The starting design is a 94-residue helical minibinder set against phospholipase A2. Its fourth helix lies along a largely nonpolar surface of the target, with further contacts from its first and third helices.

Target sequence: MKGLLMLVWFLAYNVPAVPGSLLDLKSMIEKVTGKPALENYGFYGCYCGWGGHGTPMDGTDWCCWKHDRCYAQLEMQDCDVLTQAYRYRVTRGFVVCEHGSRCQRQLCACDQKFVYCLKRNVRSYNPLYQYYPNFLCT

Starting design: NEERRKLLKKAEEEMEKLKELMEVKVDKKEAKEKGEKEEDVKEVSFKKVLKVFKADGIDDEKKARAFVESIFELLQKKYEKMKKIYEKLKKELQ

Predicted structure:
Amino acid sequence: MKGLLMLVWFLAYNVPAVPGSLLDLKSMIEKVTGKPALENYGFYGCYCGWGGHGTPMDGTDWCCWKHDRCYAQLEMQDCDVLTQAYRYRVTRGFVVCEHGSRCQRQLCACDQKFVYCLKRNVRSYNPLYQYYPNFLCT
Amino acid sequence: NEERRKLLKKAEEEMEKLKELMEVKVDKKEAKEKGEKEEDVKEVSFKKVLKVFKADGIDDEKKARAFVESIFELLQKKYEKMKKIYEKLKKELQ
């Protein structure tokens, strides 16, 4: 077992599998869309999961592009978007971000806007983009 | 044809990056031959995920292991799709 430790460390860092904030995002996606989050959105298009260059493929991919930018703004404001946990509730598809620190509220808001965007685009979700090769993004 | 060759080279680079994410790599700083136990990357990922699950009040080793396994399975699926398209493009260039 040579460098497998380093491989999964990179996977854990690059895949939203480790930090508490990404568990919150996974849960929120699943509660709002009804779809398994990692399988459906973990590698979608040019921007969902690992991204990104090129033009977003469709509405779902545009949601991911906007979410990536939302996170980038928070990182510039010294928020730890990968590990900062927050509290939220979902009632009949509506996300309510509970009170917290500035970073908690803003991170929850990024995820809230994102999952609403995904829900609006569920009908146009294209399975051909589910594992889209990033080298095809132009 | 030149644009197709450029695309194939880019595909090779992206496939190699994904393959490296899935490969086992020895930590050369502590990779001494003193009987230190090498840990499986999946096992390290499981321990990390379980720690996060426990902080959320979920003390369930089976769920943490299933989560890690699903991540590796998804990475493999992405690699296989990229390889299939790469091989098709390579064949068409010949």

On binder helix 4, F67, I71, L74 and L75 cover the area around target L38 and F43. Further along, binder K77, K78, K81, M82 and I85 follow the target stretch from Y131 to L136. Helix 1 meets target F135 and W50, while helix 3 rests against target V18 and L23.

All structures and binding effects here are computed, with each verdict reflecting how a model rates the interface, and none is measured. Every design is made from, and compared with, the best one so far, called the reference.

The first design, D56R/F72E, is expected to be a stronger binder than the start. On helix 3, D56 only grazes target L23. The longer arginine lies against target V18, G20 and L23, hydrogen bonds to the G20 backbone and forms a salt bridge with target D24, and the binder shifts its pose. Position 72 has no lasting contact either way, so placing a positive charge beside the target's aspartate is the likelier cause. Both edits pass into the new reference.

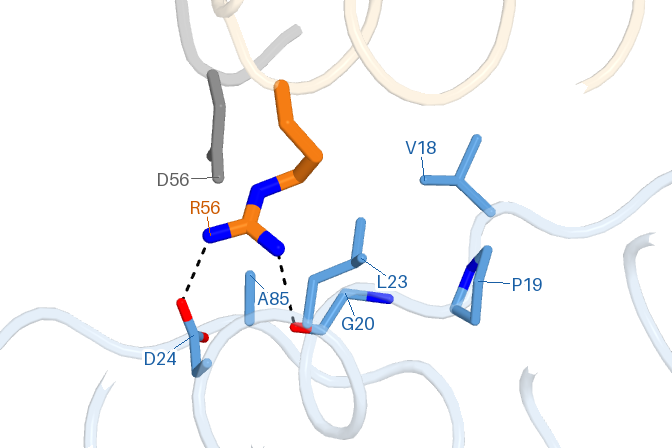
D56R is shown near target V18, G20, L23 and D24, with the old side chain in gray, the new one in orange and target residues in blue. Dashes in these pictures mark polar contacts in a single prediction; the description keeps to bonds found in a majority of the models.

L21P/E73K brings a large predicted loss. L21, on helix 1, touches target V8 in the reference, whereas the proline keeps no steady contact and the pose moves. Position 73 stays clear of the target with either charge. Proline lacks the backbone hydrogen that helical bonding needs, so a disturbed helix 1 is a plausible explanation.

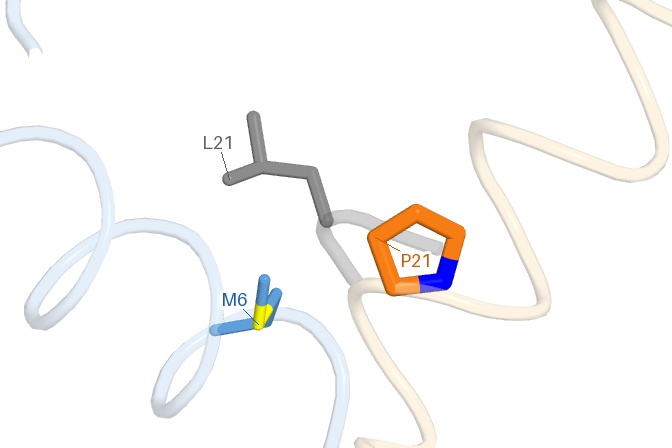
L21P is shown near target M6, with the old binder laid onto the new pose.

With V52G/R56K/K81L, the modelled interface deteriorates. Glycine at 52 gives up the valine's contact with target P19. Lysine at 56 preserves the salt bridge to target D24 but loses target V18, L23 and the hydrogen bond to G20. Leucine at 81 still meets target Y131 but cannot bond to the backbone of target L128. Each edit removes something, so the cost cannot be assigned to one, but keeping the salt bridge does not by itself protect this design.

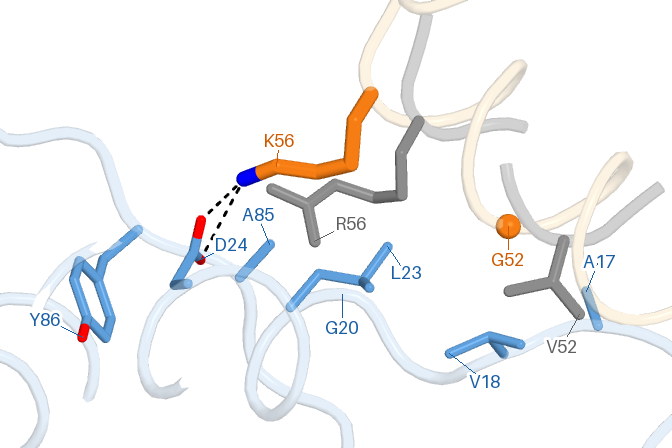
R56K and V52G are shown with target A17, V18, G20, L23 and D24.

K10I/K17Y/K78N is predicted to weaken binding sharply. The variant cannot be placed reliably on the target, so only the old contacts offer clues. In the reference, binder K10 skims target F135 and binder K17 lies on target W50. Binder K78 runs along target F43 and Y131 to hydrogen bond with the Y132 backbone. Asparagine is probably too short to do the same, though the helix 1 edits may contribute.

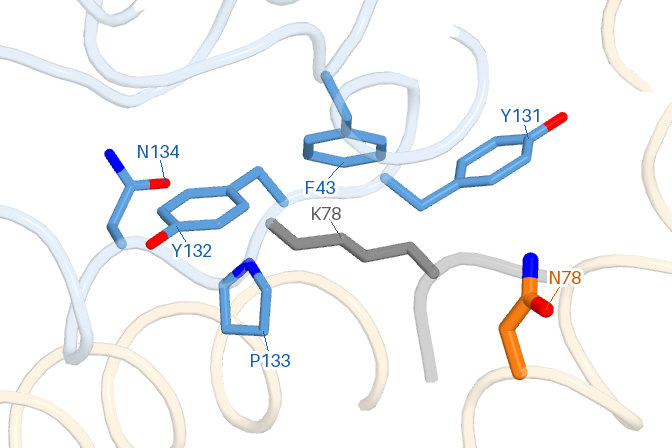
K78N is shown with target F43, Y131 and Y132, the variant laid onto the earlier design's pose.

R4K/S70L/M82V gives a predicted gain. On helix 4, S70 hardly reaches target L38, while leucine settles against both L38 and its neighbor E39. Valine at 82 keeps the methionine's contacts with target P133 and F135 using a smaller, less flexible side chain, and position 4 remains off the interface. Added nonpolar contact at 70 and a compact fit at 82 could both help. Elsewhere, binder K78 gains a hydrogen bond to target N134, although helix 1 gives up some packing on target F135. This design becomes the reference.

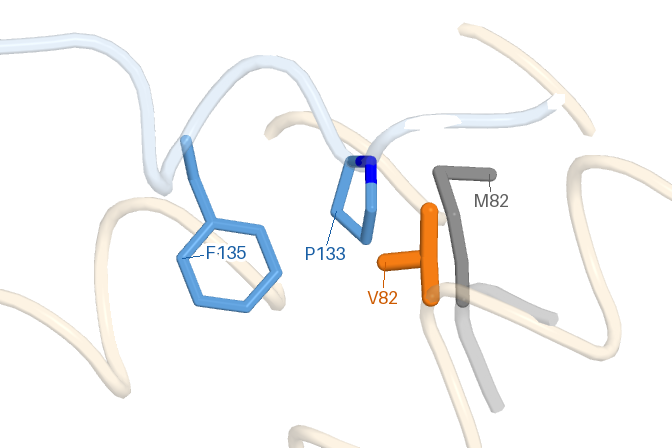
M82V is shown beside target P133 and F135.

R56H/L75F/K78Q is expected to be a weaker binder. Histidine at 56 stays against target L23, but it trades the salt bridge with target D24 for a hydrogen bond and loses the bond to the G20 backbone. Glutamine at 78 retains most of the lysine's contacts, missing the bond to target N134. Phenylalanine at 75 keeps target F43 and adds V8. The loss probably comes from the reduced polar contacts at 56, 78 or both.

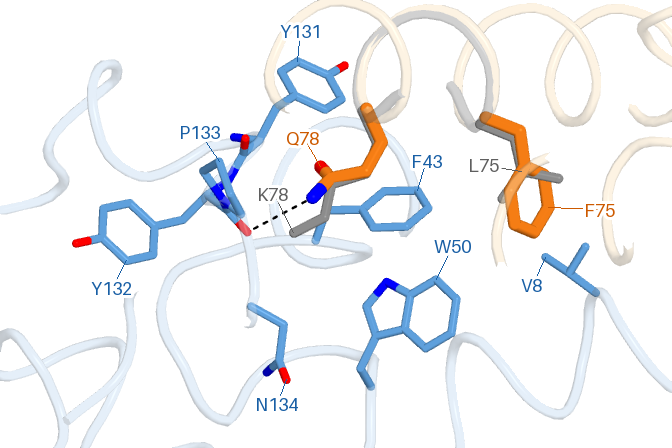
K78Q and L75F are shown among target V8, F43, Y131, Y132 and N134.

For A11Y/K48D, the predicted loss is large, and no dependable bound arrangement emerges. In the reference, the small binder A11 sits against target F135, where a tyrosine may not fit. Binder K48 lies along target L11 and N14 and hydrogen bonds to the backbone of target A12 and Y13. Aspartate is shorter, and its negative charge is poorly suited to backbone carbonyls. Either edit could be responsible.

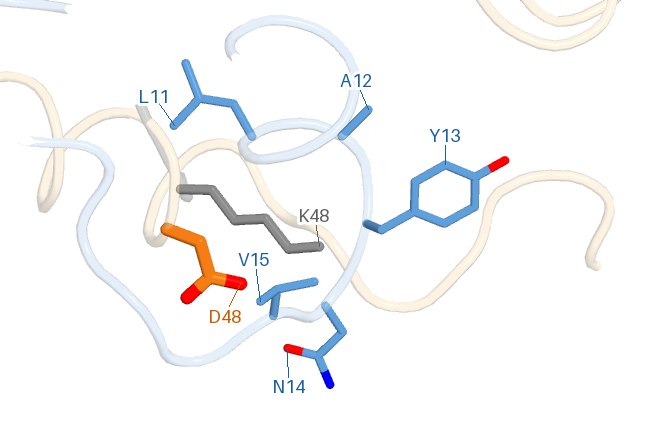
K48D is shown with target L11, A12, Y13 and N14, the variant laid onto the earlier design's pose.

R56L/L75R/K81H is predicted to weaken binding. Leucine at 56 finds nonpolar contact with target V18, P19 and L23 but forfeits the arginine's polar bonds. Arginine at 75 puts a charge where leucine covered target F43, and it scarcely meets that ring. Histidine at 81 keeps target Y131 and P133 without the bond to L128. The chemistry seems mismatched at both 56 and 75, with charge taken from an acidic site and added to a hydrophobic one.

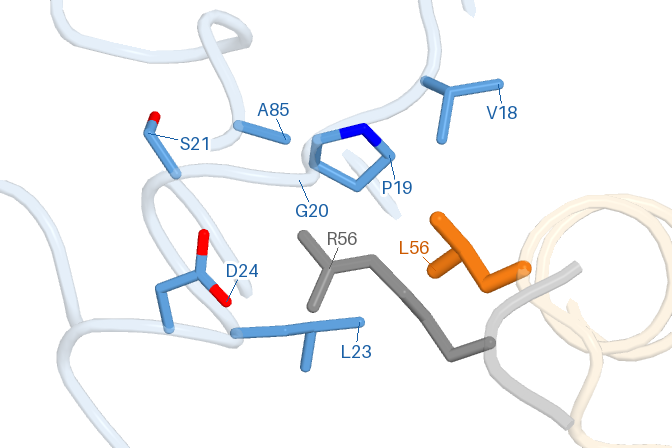
R56L is shown with target V18, P19, L23 and D24.

With L21V/E30K/K78R, the modelled interface deteriorates severely. Valine at 21 still touches target W50 and adds W9, while the charge reversal at 30, on helix 2, removes a hydrogen bond to target N14. Arginine at 78 lies against target F43 and W50, leaving Y131 and the bonds to Y132 and N134 behind. That displacement is a likely contributor, and it illustrates how a substitution can conserve charge yet change geometry.

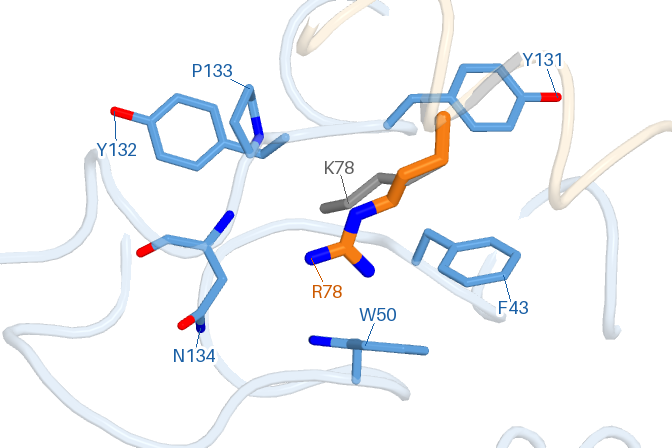
K78R is shown among target F43, W50, Y131, Y132 and N134.

E14S/S45W leads to a predicted loss. From helix 1, E14 reaches the backbone of target N134 and F135 and hydrogen bonds to both. Serine touches F135 but makes neither bond. Tryptophan at 45 gains contact with target L11, which the old serine only brushed. A reasonable reading is that the extra bulk on helix 3 fails to make up for the glutamate's reach.

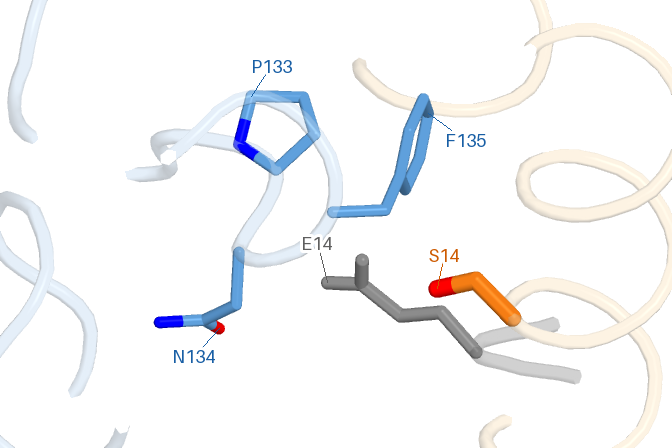
E14S is shown beside target P133, N134 and F135.

K48Q/K77A leaves predicted binding about the same, and the reference is kept. Glutamine at 48 lets go of the target segment from L11 to N14, while alanine at 77 still touches target Y131. Binder K48 therefore looks less important than its contacts suggest. The large predicted loss with A11Y/K48D more likely reflects the tyrosine or the new negative charge than the absence of lysine.

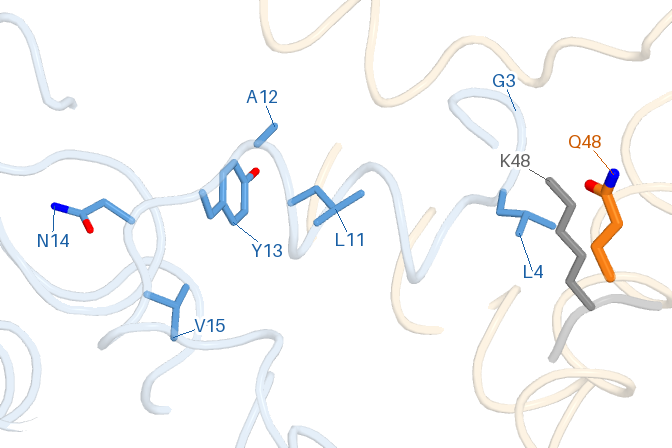
K48Q is shown with target L11, A12, Y13 and N14.

E30L/L70I/K81Q makes little difference to the modelled interface and is not carried forward. Leucine at 30 drops the hydrogen bond to target N14, and isoleucine at 70 leaves target L38 and only skims E39. Glutamine at 81 keeps target Y131 and P133 but loses the L128 backbone. The contacts do not explain why so little changes. Still, the tolerance at 30 adds to the suspicion that K78R mattered in L21V/E30K/K78R.

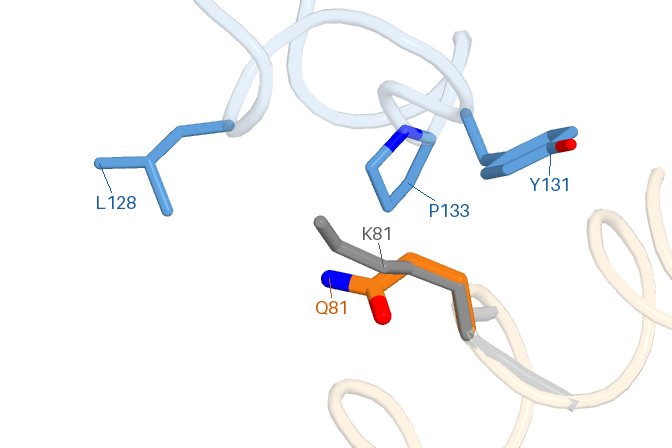
K81Q is shown with target L128, Y131 and P133.

K10I/V52F is expected to bind more weakly. Isoleucine at 10 makes fuller contact with target F135 than lysine does. Binder V52 fits among target L11, P19 and L23, whereas phenylalanine keeps P19 and exchanges the others for target L7 and V18. Since glycine at 52 also appears in a design with a predicted loss, this site may prefer a medium-sized side chain, although neither edit is tested alone.

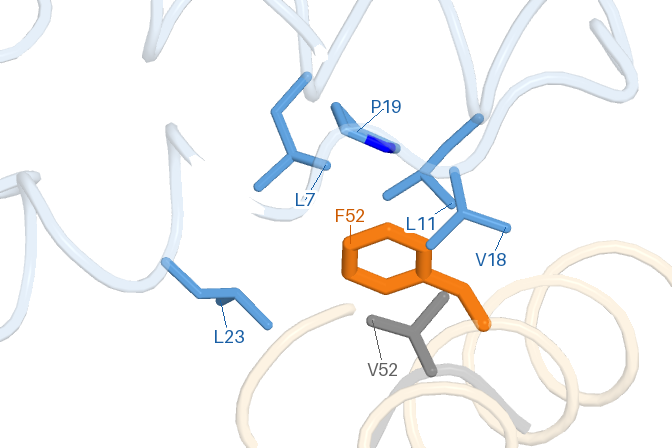
V52F is shown among target L7, L11, V18, P19 and L23.

R56Y/K77R/K81R is predicted to bind about as well as the reference, which stays in place. The arginines at 77 and 81 reproduce the lysines' contacts around target Y131. Tyrosine at 56 has no salt bridge, but it lies across target G20, L23 and D24 and hydrogen bonds to both the side chain and the backbone of D24. A long neutral residue that combines packing with hydrogen bonding can apparently stand in for arginine here.

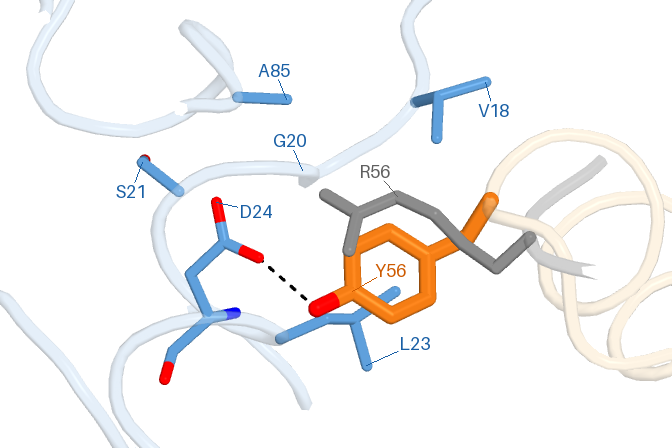
R56Y is shown with target G20, L23 and D24.

R56H/L70I produces a predicted loss. Histidine at 56 touches target G20 and L23, this time with no bond to D24, and isoleucine at 70 retains target E39 but loses L38. Because L70I was tolerated in an earlier combination, and both designs containing R56H fall behind, the histidine is the likelier cause. It is shorter than arginine or tyrosine and mostly uncharged at neutral pH.

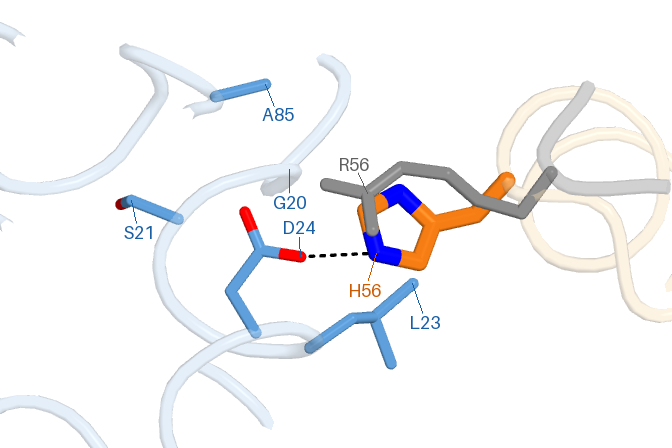
R56H is shown beside target G20, L23 and D24.

With S45A/E72F/I85G, the modelled interface improves. Alanine at 45 gives up a marginal contact with target L11, and position 72 returns to phenylalanine, still without engaging the target. Glycine at 85 abandons the isoleucine's packing against target P133, F135 and L136, leaving only a light touch on F135. The contacts do not account for the gain. Relief of crowding near 85, or an effect on the binder's own fold, is possible but unproven. All three edits enter the new reference.

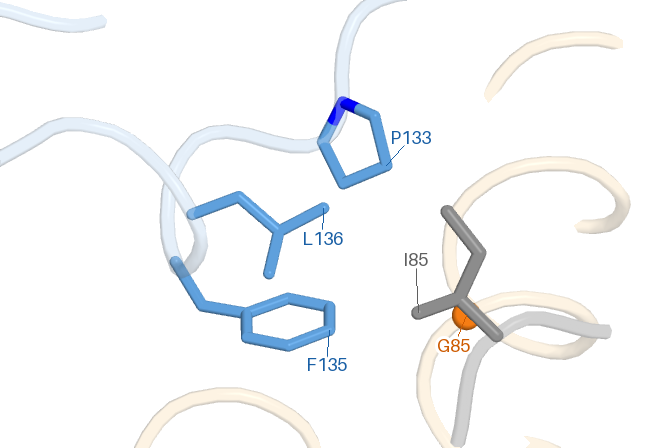
I85G is shown with target P133, F135 and L136.

L75F/K88E has no clear effect on predicted binding, so neither edit is kept. Binder L75 already touches target V8 and F43, and phenylalanine extends this to target L11 and W50. Position 88 is away from the interface with either charge. There seems to be room for a larger hydrophobic residue at 75, but no evident reward for using it.

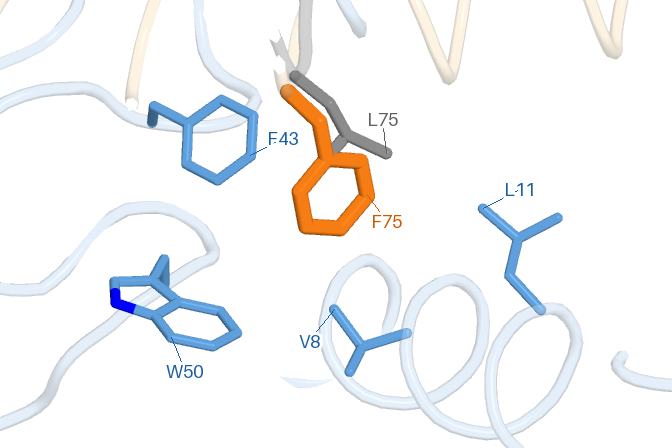
L75F is shown among target V8, L11, F43 and W50.

L70I/V82T/G85I is expected to be a weaker binder. Isoleucine at 70 keeps target L38 and E39. Threonine at 82 keeps target P133 and F135, but brings a hydroxyl to that nonpolar surface. Isoleucine at 85 recovers its contacts with target P133, F135 and L136. The result fits a preference for less bulk at 85, though the polarity at 82 or the altered shape at 70 could also be to blame.

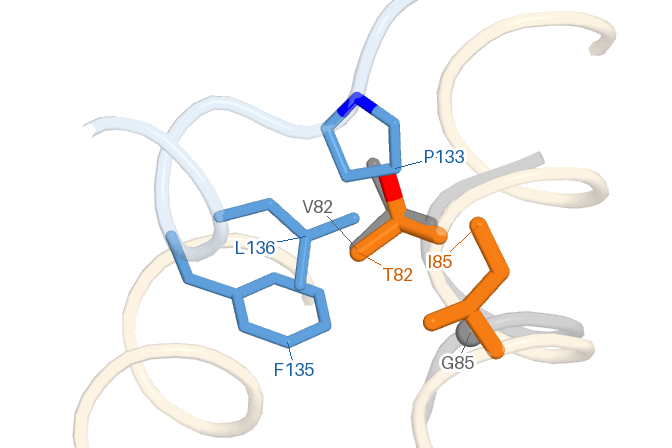
V82T and G85I are shown beside target P133, F135 and L136.

The best design overall is the reference established by S45A/E72F/I85G, and it is predicted to bind far more strongly than the start, in a confidently modelled pose. Its net edits are R4K/S45A/D56R/S70L/M82V/I85G, with position 72 back at its original phenylalanine.

Final design: NEEKRKLLKKAEEEMEKLKELMEVKVDKKEAKEKGEKEEDVKEVAFKKVLKVFKARGIDDEKKARAFVELIFELLQKKYEKVKKGYEKLKKELQ

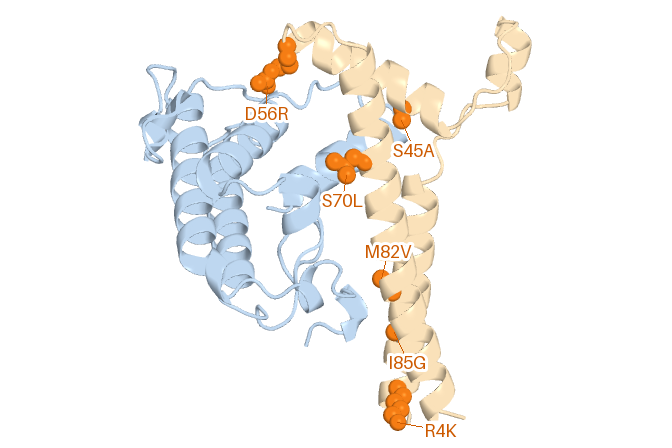
The whole final complex is shown with the target in pale blue, the binder in pale orange and the side chains that differ from the start as orange spheres.

Against this target, the predictions favor a hydrophobic face on binder helix 4, with F67, L70, I71, L74 and L75 covering the area around target V8, L38 and F43, and a compact nonpolar V82 against target P133 and F135. Binder A11 and L21 extend that surface to target F135 and W50. Around it they favor long polar side chains: lysine at 78 for target Y132 and N134, glutamate at 14 for the backbone of target N134 and F135, and arginine at 56 for target G20, L23 and D24, with tyrosine a plausible alternative. Valine appears to suit 52 and glycine is favored in combination at 85, while 48, 77 and 81 tolerate some substitution.

Because the edits come in groups, these preferences are inferences. On that footing, the predictions argue against proline at 21, bulky rings at 11 or 52, glycine at 52, a short side chain at 14, negative charge at 48, aspartate, histidine or leucine at 56, charge at 75, a polar residue at 82, and replacing the lysine at 78, even with arginine.